Matching Charge and Grease on a Helical Binding Site

The target here is a protein adenylyltransferase, an enzyme class that transfers AMP onto other proteins, and the sequence shown may be only one domain of it. Its binding site poses a mixed chemical problem. At the center lies a greasy patch of leucines and an alanine, which calls for nonpolar side chains. Around it sit several arginines and two aspartates, each a charge that needs an opposite partner. At one edge a loop of serine, leucine, histidine and proline offers both backbone polar groups and flat surfaces. A binder must satisfy all three regions at once. The complexes and the outcomes below were all computed from predicted structures; nothing was measured in a laboratory.

Target sequence: MNEQMRSAREKVRGILQKNGIKRAAFFGSIVRGEMTDESDIDILIEFEGRKSLLDLAGLKLDLEDALQRRVDLLTYRSLHPMLKDRILAEQVQIL
Starting binder, an 82-residue minibinder: NIIEEYKEQIKELIEEIVDGAIELPRLYYGMDSGKNPEEAKKYIYTLQELLEKKVRELKIVIKEFKEEIKKEKEDEDEDEED

Predicted structure:
Amino acid sequence: MNEQMRSAREKVRGILQKNGIKRAAFFGSIVRGEMTDESDIDILIEFEGRKSLLDLAGLKLDLEDALQRRVDLLTYRSLHPMLKDRILAEQVQIL
Amino acid sequence: NIIEEYKEQIKELIEEIVDGAIELPRLYYGMDSGKNPEEAKKYIYTLQELLEKKVRELKIVIKEFKEEIKKEKEDEDEDEED
Repeated sequence: MNEQMRSAREKVRGILQKNGIKRAAFFGSIVRGEMTDESDIDILIEFEGRKSLLDLAGLKLDLEDALQRRVDLLTYRSLHPMLKDRILAEQVQIL
Repeated sequence: NIIEEYKEQIKELIEEIVDGAIELPRLYYGMDSGKNPEEAKKYIYTLQELLEKKVRELKIVIKEFKEEIKKEKEDEDEDEED
């Protein structure tokens, strides 16, 4: 786990736990070591139960505040079929 | 099994869009929001952004689904003769 990932994990872990997140992982540029100053932080999540887009919106706002950077949230349920295997293979667990 | 994965993805995207679309009027008119106006604006804009993203994803997934169905039809038609 690179330094950016370790720092980000420390900042978000409590927020994710408080929001009923069953699983969470980084993927994308942060795990590949390809982040720029313009890069979003990509986070894959699974809610404990069924949640609405409003719940996702609230979580996104909280994570962006903690990270001071844009966050792209995806759920395991909504993974694009053509990208699913790649994302699951590269993911690095937060929770 | 790729066709069934697309069907499932489309169903999930539609459900998410509908659920989010129902929530927007409630936030906009202050129903059960409990938020001050400035905080409510942040939630509304964020939800709108997520909905727009989900709609774009749905369009892409539907296009790819149609292409996969077309490929299956073309494979069947290759075995057909006049």

The starting binder laid two helices across this site. In its modelled complex, Leu47, Leu50 and Leu51 on helix 2 covered target Leu53, Leu56 and Ala57, while binder Tyr43 and Thr46 sat beside them. Glu12 and Glu15 on helix 1 paired with target arginines, and Lys53 on helix 2 paired with target Asp72. Near the target's loop, binder Gln9 met Ser78 and Pro81, and Glu64 hydrogen-bonded to His80. Each mutant below was built on the current lead, which at first was this starting design.

The first mutant carried K42R, on helix 2. Effect on affinity, K42R: predicted to be beneficial. Lys42 had only grazed target Leu61, whereas Arg42 packed against Leu61 and formed a salt bridge with target Asp65. Both side chains are positive, so the gain probably reflects the larger arginine engaging both residues. K42R became the current lead.

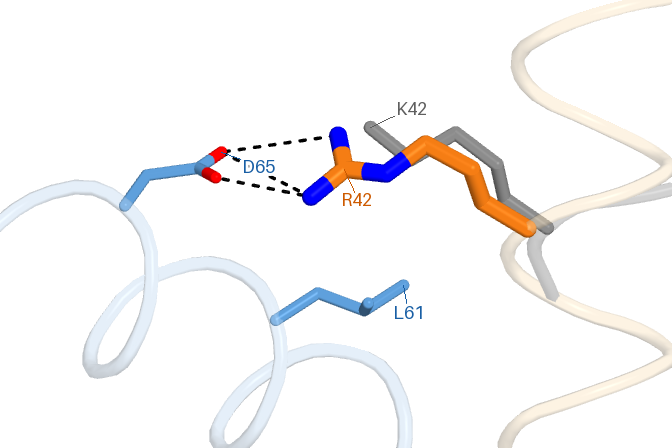
Close-up of K42R, with the old side chain in gray, the new one in orange and target residues Leu61 and Asp65 in blue. In every panel, a dashed line is a polar contact in that particular model; the description keeps to bonds found in a majority of the models.

The next mutant combined Q9M on helix 1 with Y43S and E64Q on helix 2. For the binder in complex with the target, the Q9M + Y43S + E64Q variant was predicted to be an affinity-reducing change. Tyr43 had packed on target Leu54, Ala57, Gly58 and Leu61; Ser43 kept only a light touch on Leu61. Met9 lost the packing on Pro81, and Gln64 lost the hydrogen bond to His80. Small, polar serine is probably poor cover for a nonpolar surface, but the three mutations cannot be separated. The lead was unchanged.

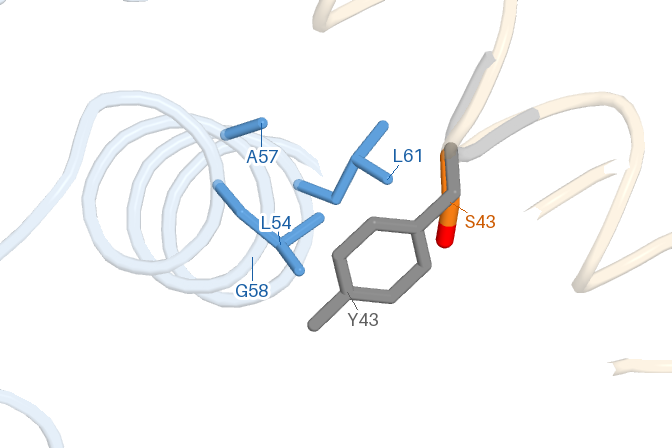
Close-up of Y43S, with target residues Leu54, Ala57, Gly58 and Leu61.

E5Y was then tested near the start of helix 1. E5Y: predicted to make no real change in binding. Glu5 had made only slight contact with target Pro81, and Tyr5 made no lasting contact with the target at all. With so little at stake before or after, a near tie is unsurprising. The lead stayed as it was.

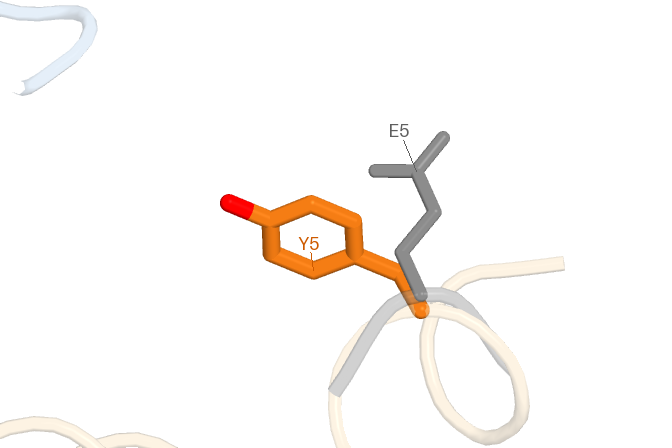
Close-up of E5Y, with the old binder laid onto the new pose; no target residue is close enough to be drawn.

The following mutant paired D19W on helix 1 with Y43N on helix 2. Against the current lead, the D19W + Y43N variant was predicted to lose on affinity. Asp19 had formed a salt bridge with target Arg50, while Trp19 found no steady partner. Asn43 only skimmed Ala57, Gly58 and Leu61, and contact with Leu54 was gone. Losing a charge pair and placing a polar side chain on a greasy patch may both have hurt, in unknown shares. The mutant was set aside.

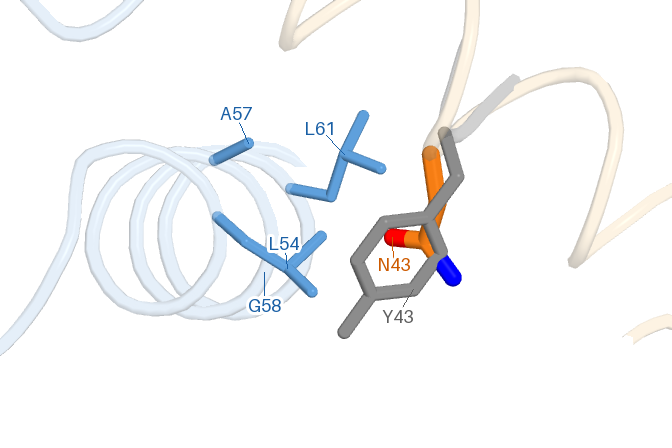
Close-up of Y43N, with target residues Leu54, Ala57, Gly58 and Leu61.

Next came E64L, toward the far end of helix 2. Note: E64L was expected to leave the complex with the target essentially unchanged. Glu64 had hydrogen-bonded to target His80; Leu64 gave that up for a faint contact with Pro81. The hydrogen bond therefore seems to contribute little on its own in these models. The lead did not change.

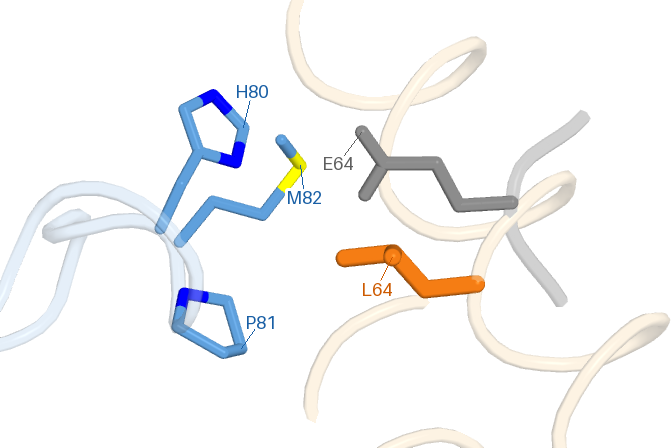
Close-up of E64L, with target residues His80, Pro81 and Met82.

Three helix 2 mutations followed together: T46L, K54T and E64F. Looking at T46L + K54T + E64F, the predicted binding verdict was strongly unfavorable. In the lead, Thr46 packed on target Ala57, Lys60 and Leu61, Lys54 on Leu53, and Glu64 bonded to His80. The mutant gave no reliable modelled pose, so its new contacts cannot be read and no single mutation can be blamed. The lead was retained.

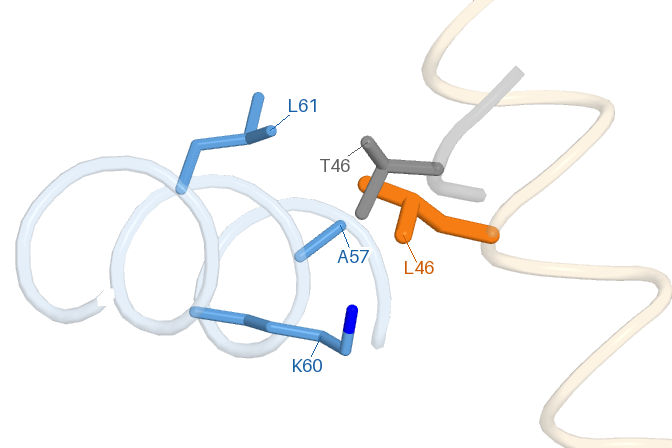
Close-up of T46L, with target residues Ala57, Lys60 and Leu61.

R42V returned to the residue changed in the first mutant. Effect on affinity, R42V: predicted to be severely detrimental. Arg42 had packed on target Leu61 and paired with Asp65. No trustworthy pose emerged for the mutant, but valine carries no charge, so it could not have kept the salt bridge, a likely part of the loss. Arg42 remained in the lead.

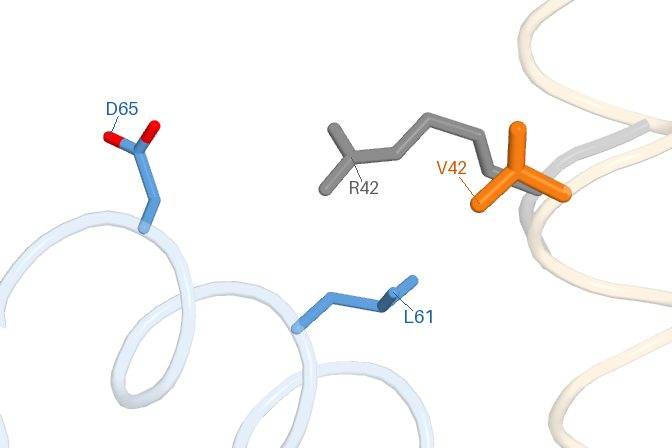
Close-up of R42V, with target residues Leu61 and Asp65.

The next mutant joined L51I and E64D, both on helix 2. For the binder in complex with the target, the L51I + E64D variant was predicted to be an affinity-neutral change. Ile51 touched target Leu53 more lightly than Leu51 had, while Asp64 kept the hydrogen bond to His80 and also packed on it. Elsewhere, binder Gln9 gained a side-chain hydrogen bond to the backbone of Leu79, and Val61 packed on His80. These small losses and gains may have offset one another. The lead stood.

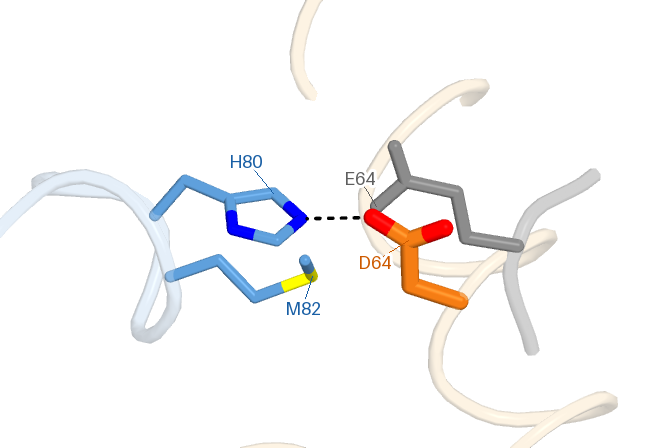
Close-up of E64D, with target residues His80 and Met82.

Y43S appeared again, now with E49Q, also on helix 2. Y43S + E49Q: predicted to be a worse binder. Ser43 again kept only a slight contact with target Leu61. Glu49 had formed a salt bridge with target Arg70, and neutral Gln49 held no steady contact. Lost nonpolar cover and a lost charge pair are both plausible causes, and the pairing leaves them tangled. The mutant was not carried forward.

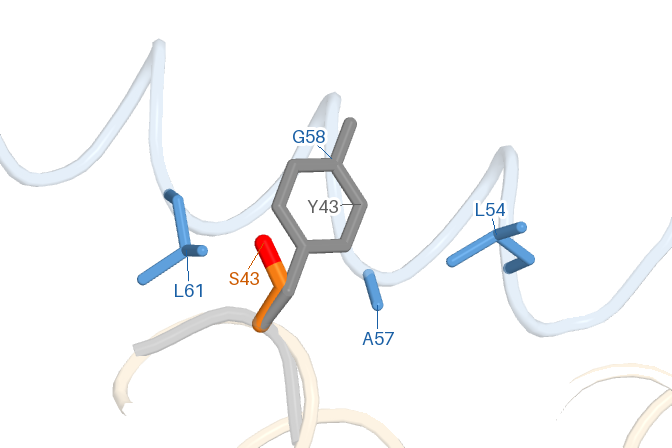
Close-up of Y43S in the mutant that also carries E49Q, with target residues Leu54, Ala57, Gly58 and Leu61.

G20I then altered a glycine on helix 1. Against the current lead, the G20I variant was predicted to lose heavily on affinity. Gly20 had barely met target Leu53, and Ile20 packed on it. Yet binder Tyr43 lost its packing on Leu54, and both Leu47 and Leu51 lost theirs on Leu53, though Leu47 gained Ala57. The bulkier side chain probably displaced better-placed neighbors. Gly20 was kept.

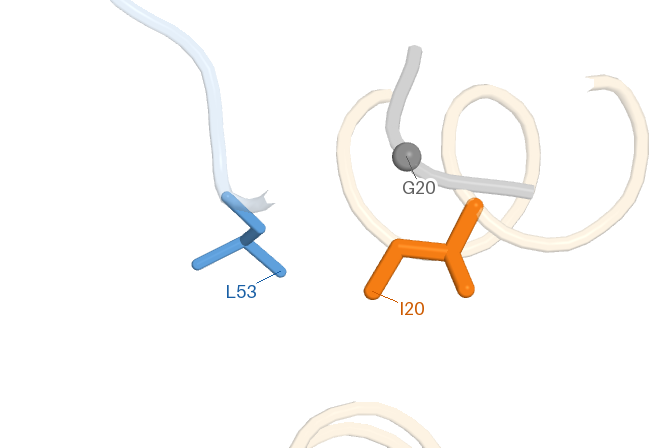
Close-up of G20I, with target residue Leu53.

The next mutant held E23H on helix 1 with Y43V and E68Q on helix 2. Note: E23H + Y43V + E68Q was expected to strengthen the complex with the target. His23 packed on target Leu54, as Glu23 had. Val43 kept the packing on Leu61 but gave up Leu54, Ala57 and Gly58, and residue 68 had no steady contact before or after. Valine is at least nonpolar, which suits this patch, but the contacts do not explain the gain. This triple mutant became the current lead.

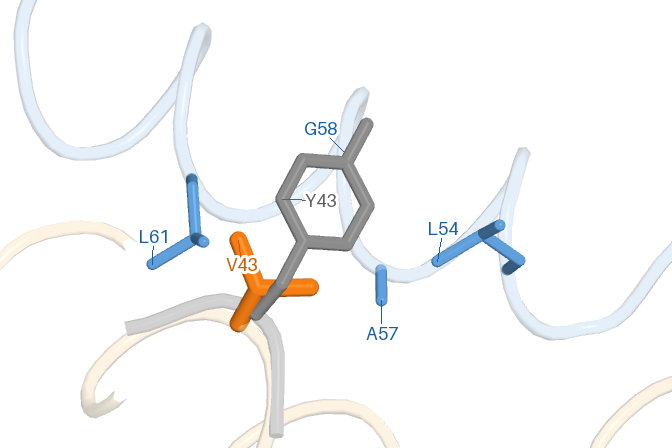
Close-up of Y43V, with target residues Leu54, Ala57, Gly58 and Leu61.

L47M, L50Y and E57K, all on helix 2, were then combined. Looking at L47M + L50Y + E57K, the predicted binding verdict was strongly unfavorable. Leu47 had packed on target Leu53 and Leu54, Leu50 on Leu56 and Ala57, and Glu57 had lightly touched Ser78. The model reached no dependable pose, so the result cannot be traced to any one of them. The lead held.

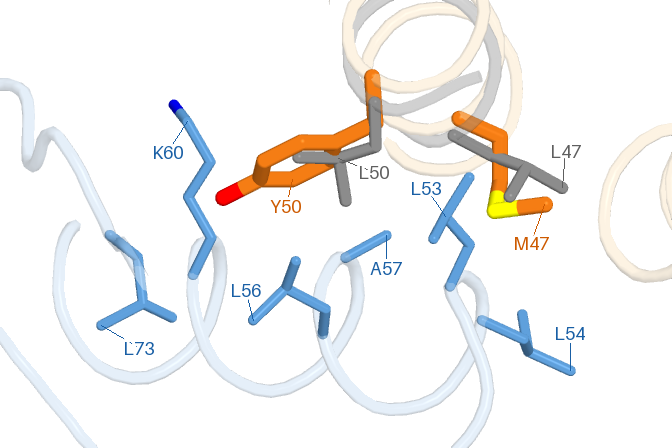
Close-up of L50Y and L47M, with target residues Leu53, Leu54, Leu56, Ala57, Lys60 and Leu73.

R42V came back alongside L50M. Effect on affinity, R42V + L50M: predicted to be severely detrimental. This time a pose was available. Val42 still packed on target Leu61 but had lost the salt bridge with Asp65. Met50 touched more of the target than Leu50 had, adding Leu53 and Lys60, and binder Glu5, Tyr6 and Gln9 gained contacts at the loop. Those additions did not rescue the mutant, which fits a costly loss of charge at position 42, though L50M may have contributed. The lead was unchanged.

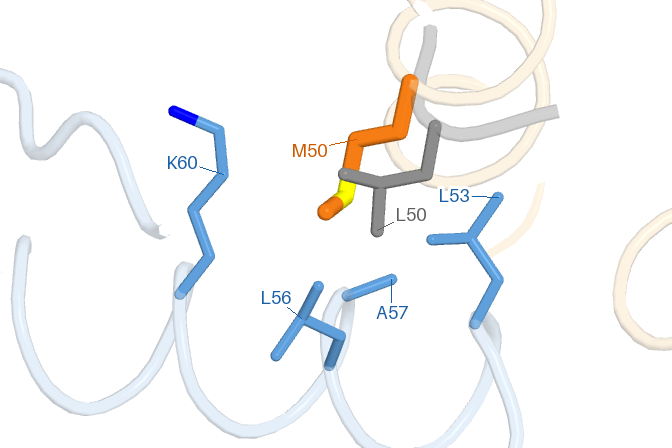
Close-up of L50M, with target residues Leu53, Leu56, Ala57 and Lys60.

K54A tested helix 2 with a single mutation. For the binder in complex with the target, the K54A variant was predicted to be an affinity-reducing change. Lys54 had packed on target Leu53, and Ala54 scarcely reached it. Binder Glu16 and Leu50 gained packing on Leu53, and Asp19 gained a salt bridge with Arg50, without making up the difference. Alanine is probably too short here. Lys54 stayed.

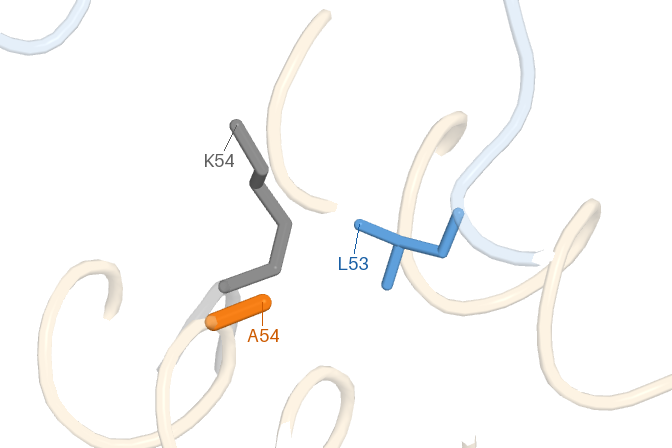
Close-up of K54A, with target residue Leu53.

The next mutant carried E12H and E16K on helix 1 and K54I on helix 2. E12H + E16K + K54I: predicted to be a worse binder. Glu12 had formed a salt bridge with target Arg77; His12 packed on Arg77 and Ser78 instead. Lys16 made only light contacts, and Ile54 still packed on Leu53. Glu8 picked up a salt bridge with Arg77, and Glu5 and Gln9 gained loop contacts. Loss of the acid at position 12 may have mattered, but the mutations were not tested apart. The lead remained.

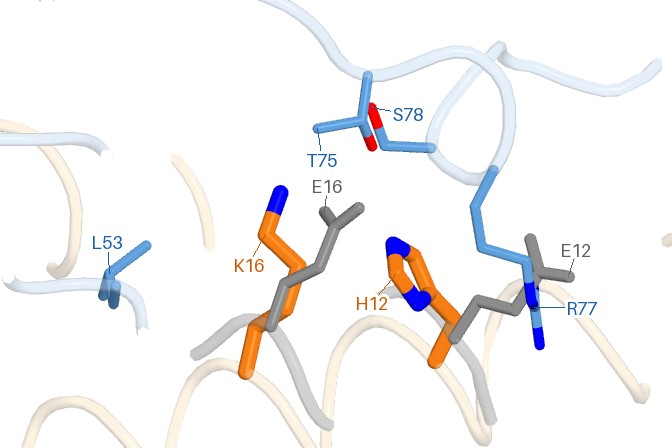
Close-up of E12H and E16K, with the old binder laid onto the new pose and target residues Leu53, Thr75, Arg77 and Ser78.

Q9L on helix 1 was joined with E57Y on helix 2. Against the current lead, the Q9L + E57Y variant was predicted to win on affinity. Gln9 had held no steady contact, while Leu9 packed on target Ser78 and Pro81. Glu57 had only brushed Ser78; Tyr57 packed on His80, and its side chain hydrogen-bonded to the backbone of Ser78 and His80. Binder Glu5 and Tyr6 also packed on Pro81, and Glu12 on Arg77. A nonpolar residue facing proline and an aromatic one with a polar group probably suit this loop, though their shares are unknown. This mutant became the lead.

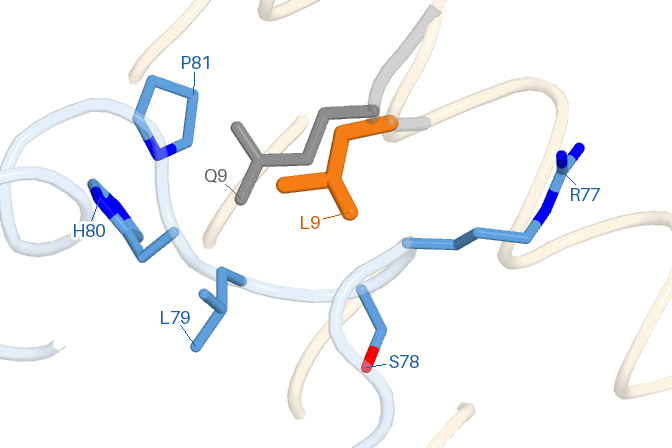
Close-up of Q9L, with the old binder laid onto the new pose and target residues Arg77, Ser78, Leu79, His80 and Pro81.

That last mutant is the overall best. It differs from the starting design by Q9L, E23H, K42R, Y43V, E57Y and E68Q, and is predicted to bind far better than the start.

Final binder sequence: NIIEEYKELIKELIEEIVDGAIHLPRLYYGMDSGKNPEEAKRVIYTLQELLEKKVRYLKIVIKEFKEQIKKEKEDEDEDEED

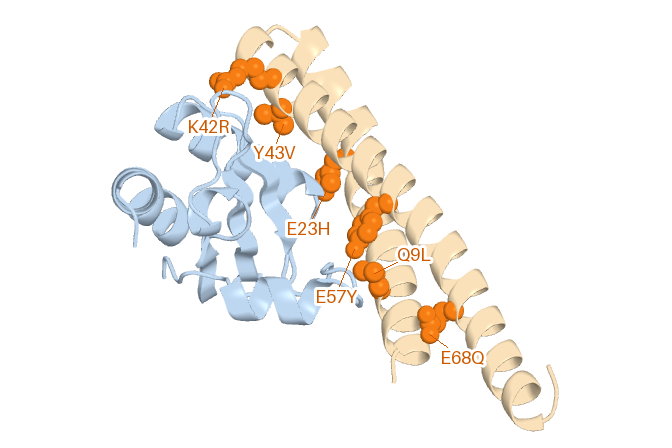
The whole final complex, with the target in pale blue, the binder in pale orange and the side chains that differ from the start as orange spheres.

What does this target want from a binder? The predictions favor nonpolar cover over its central patch, with leucines at binder positions 47, 50 and 51 against target Leu53, Leu54, Leu56 and Ala57. Changes at 47 and 50 appeared only in losing combinations, while isoleucine at 51 was tolerated alongside E64D. At position 43, serine and asparagine appeared only in losing mutants and valine in a winning one, which hints that a nonpolar residue is better than a small polar one. Position 20 is best left as glycine, and position 54 favors lysine over the short alanine.

Charges should be matched around the rim. The clearest case is position 42, where arginine facing Asp65 improved on lysine and valine was strongly disfavored. Lys53 facing Asp72 was never varied. Acids at 12, 19 and 49 face Arg77, Arg50 and Arg70, and each was replaced only in losing combinations, so keeping them is prudent rather than proven. At the loop, the predictions favor leucine at 9 and tyrosine at 57 as a pair. Positions 5 and 64 look more forgiving: tyrosine at 5 and leucine at 64 each changed little. The main things to avoid are bulk at position 20, a neutral side chain at 42 and small polar residues over the greasy patch.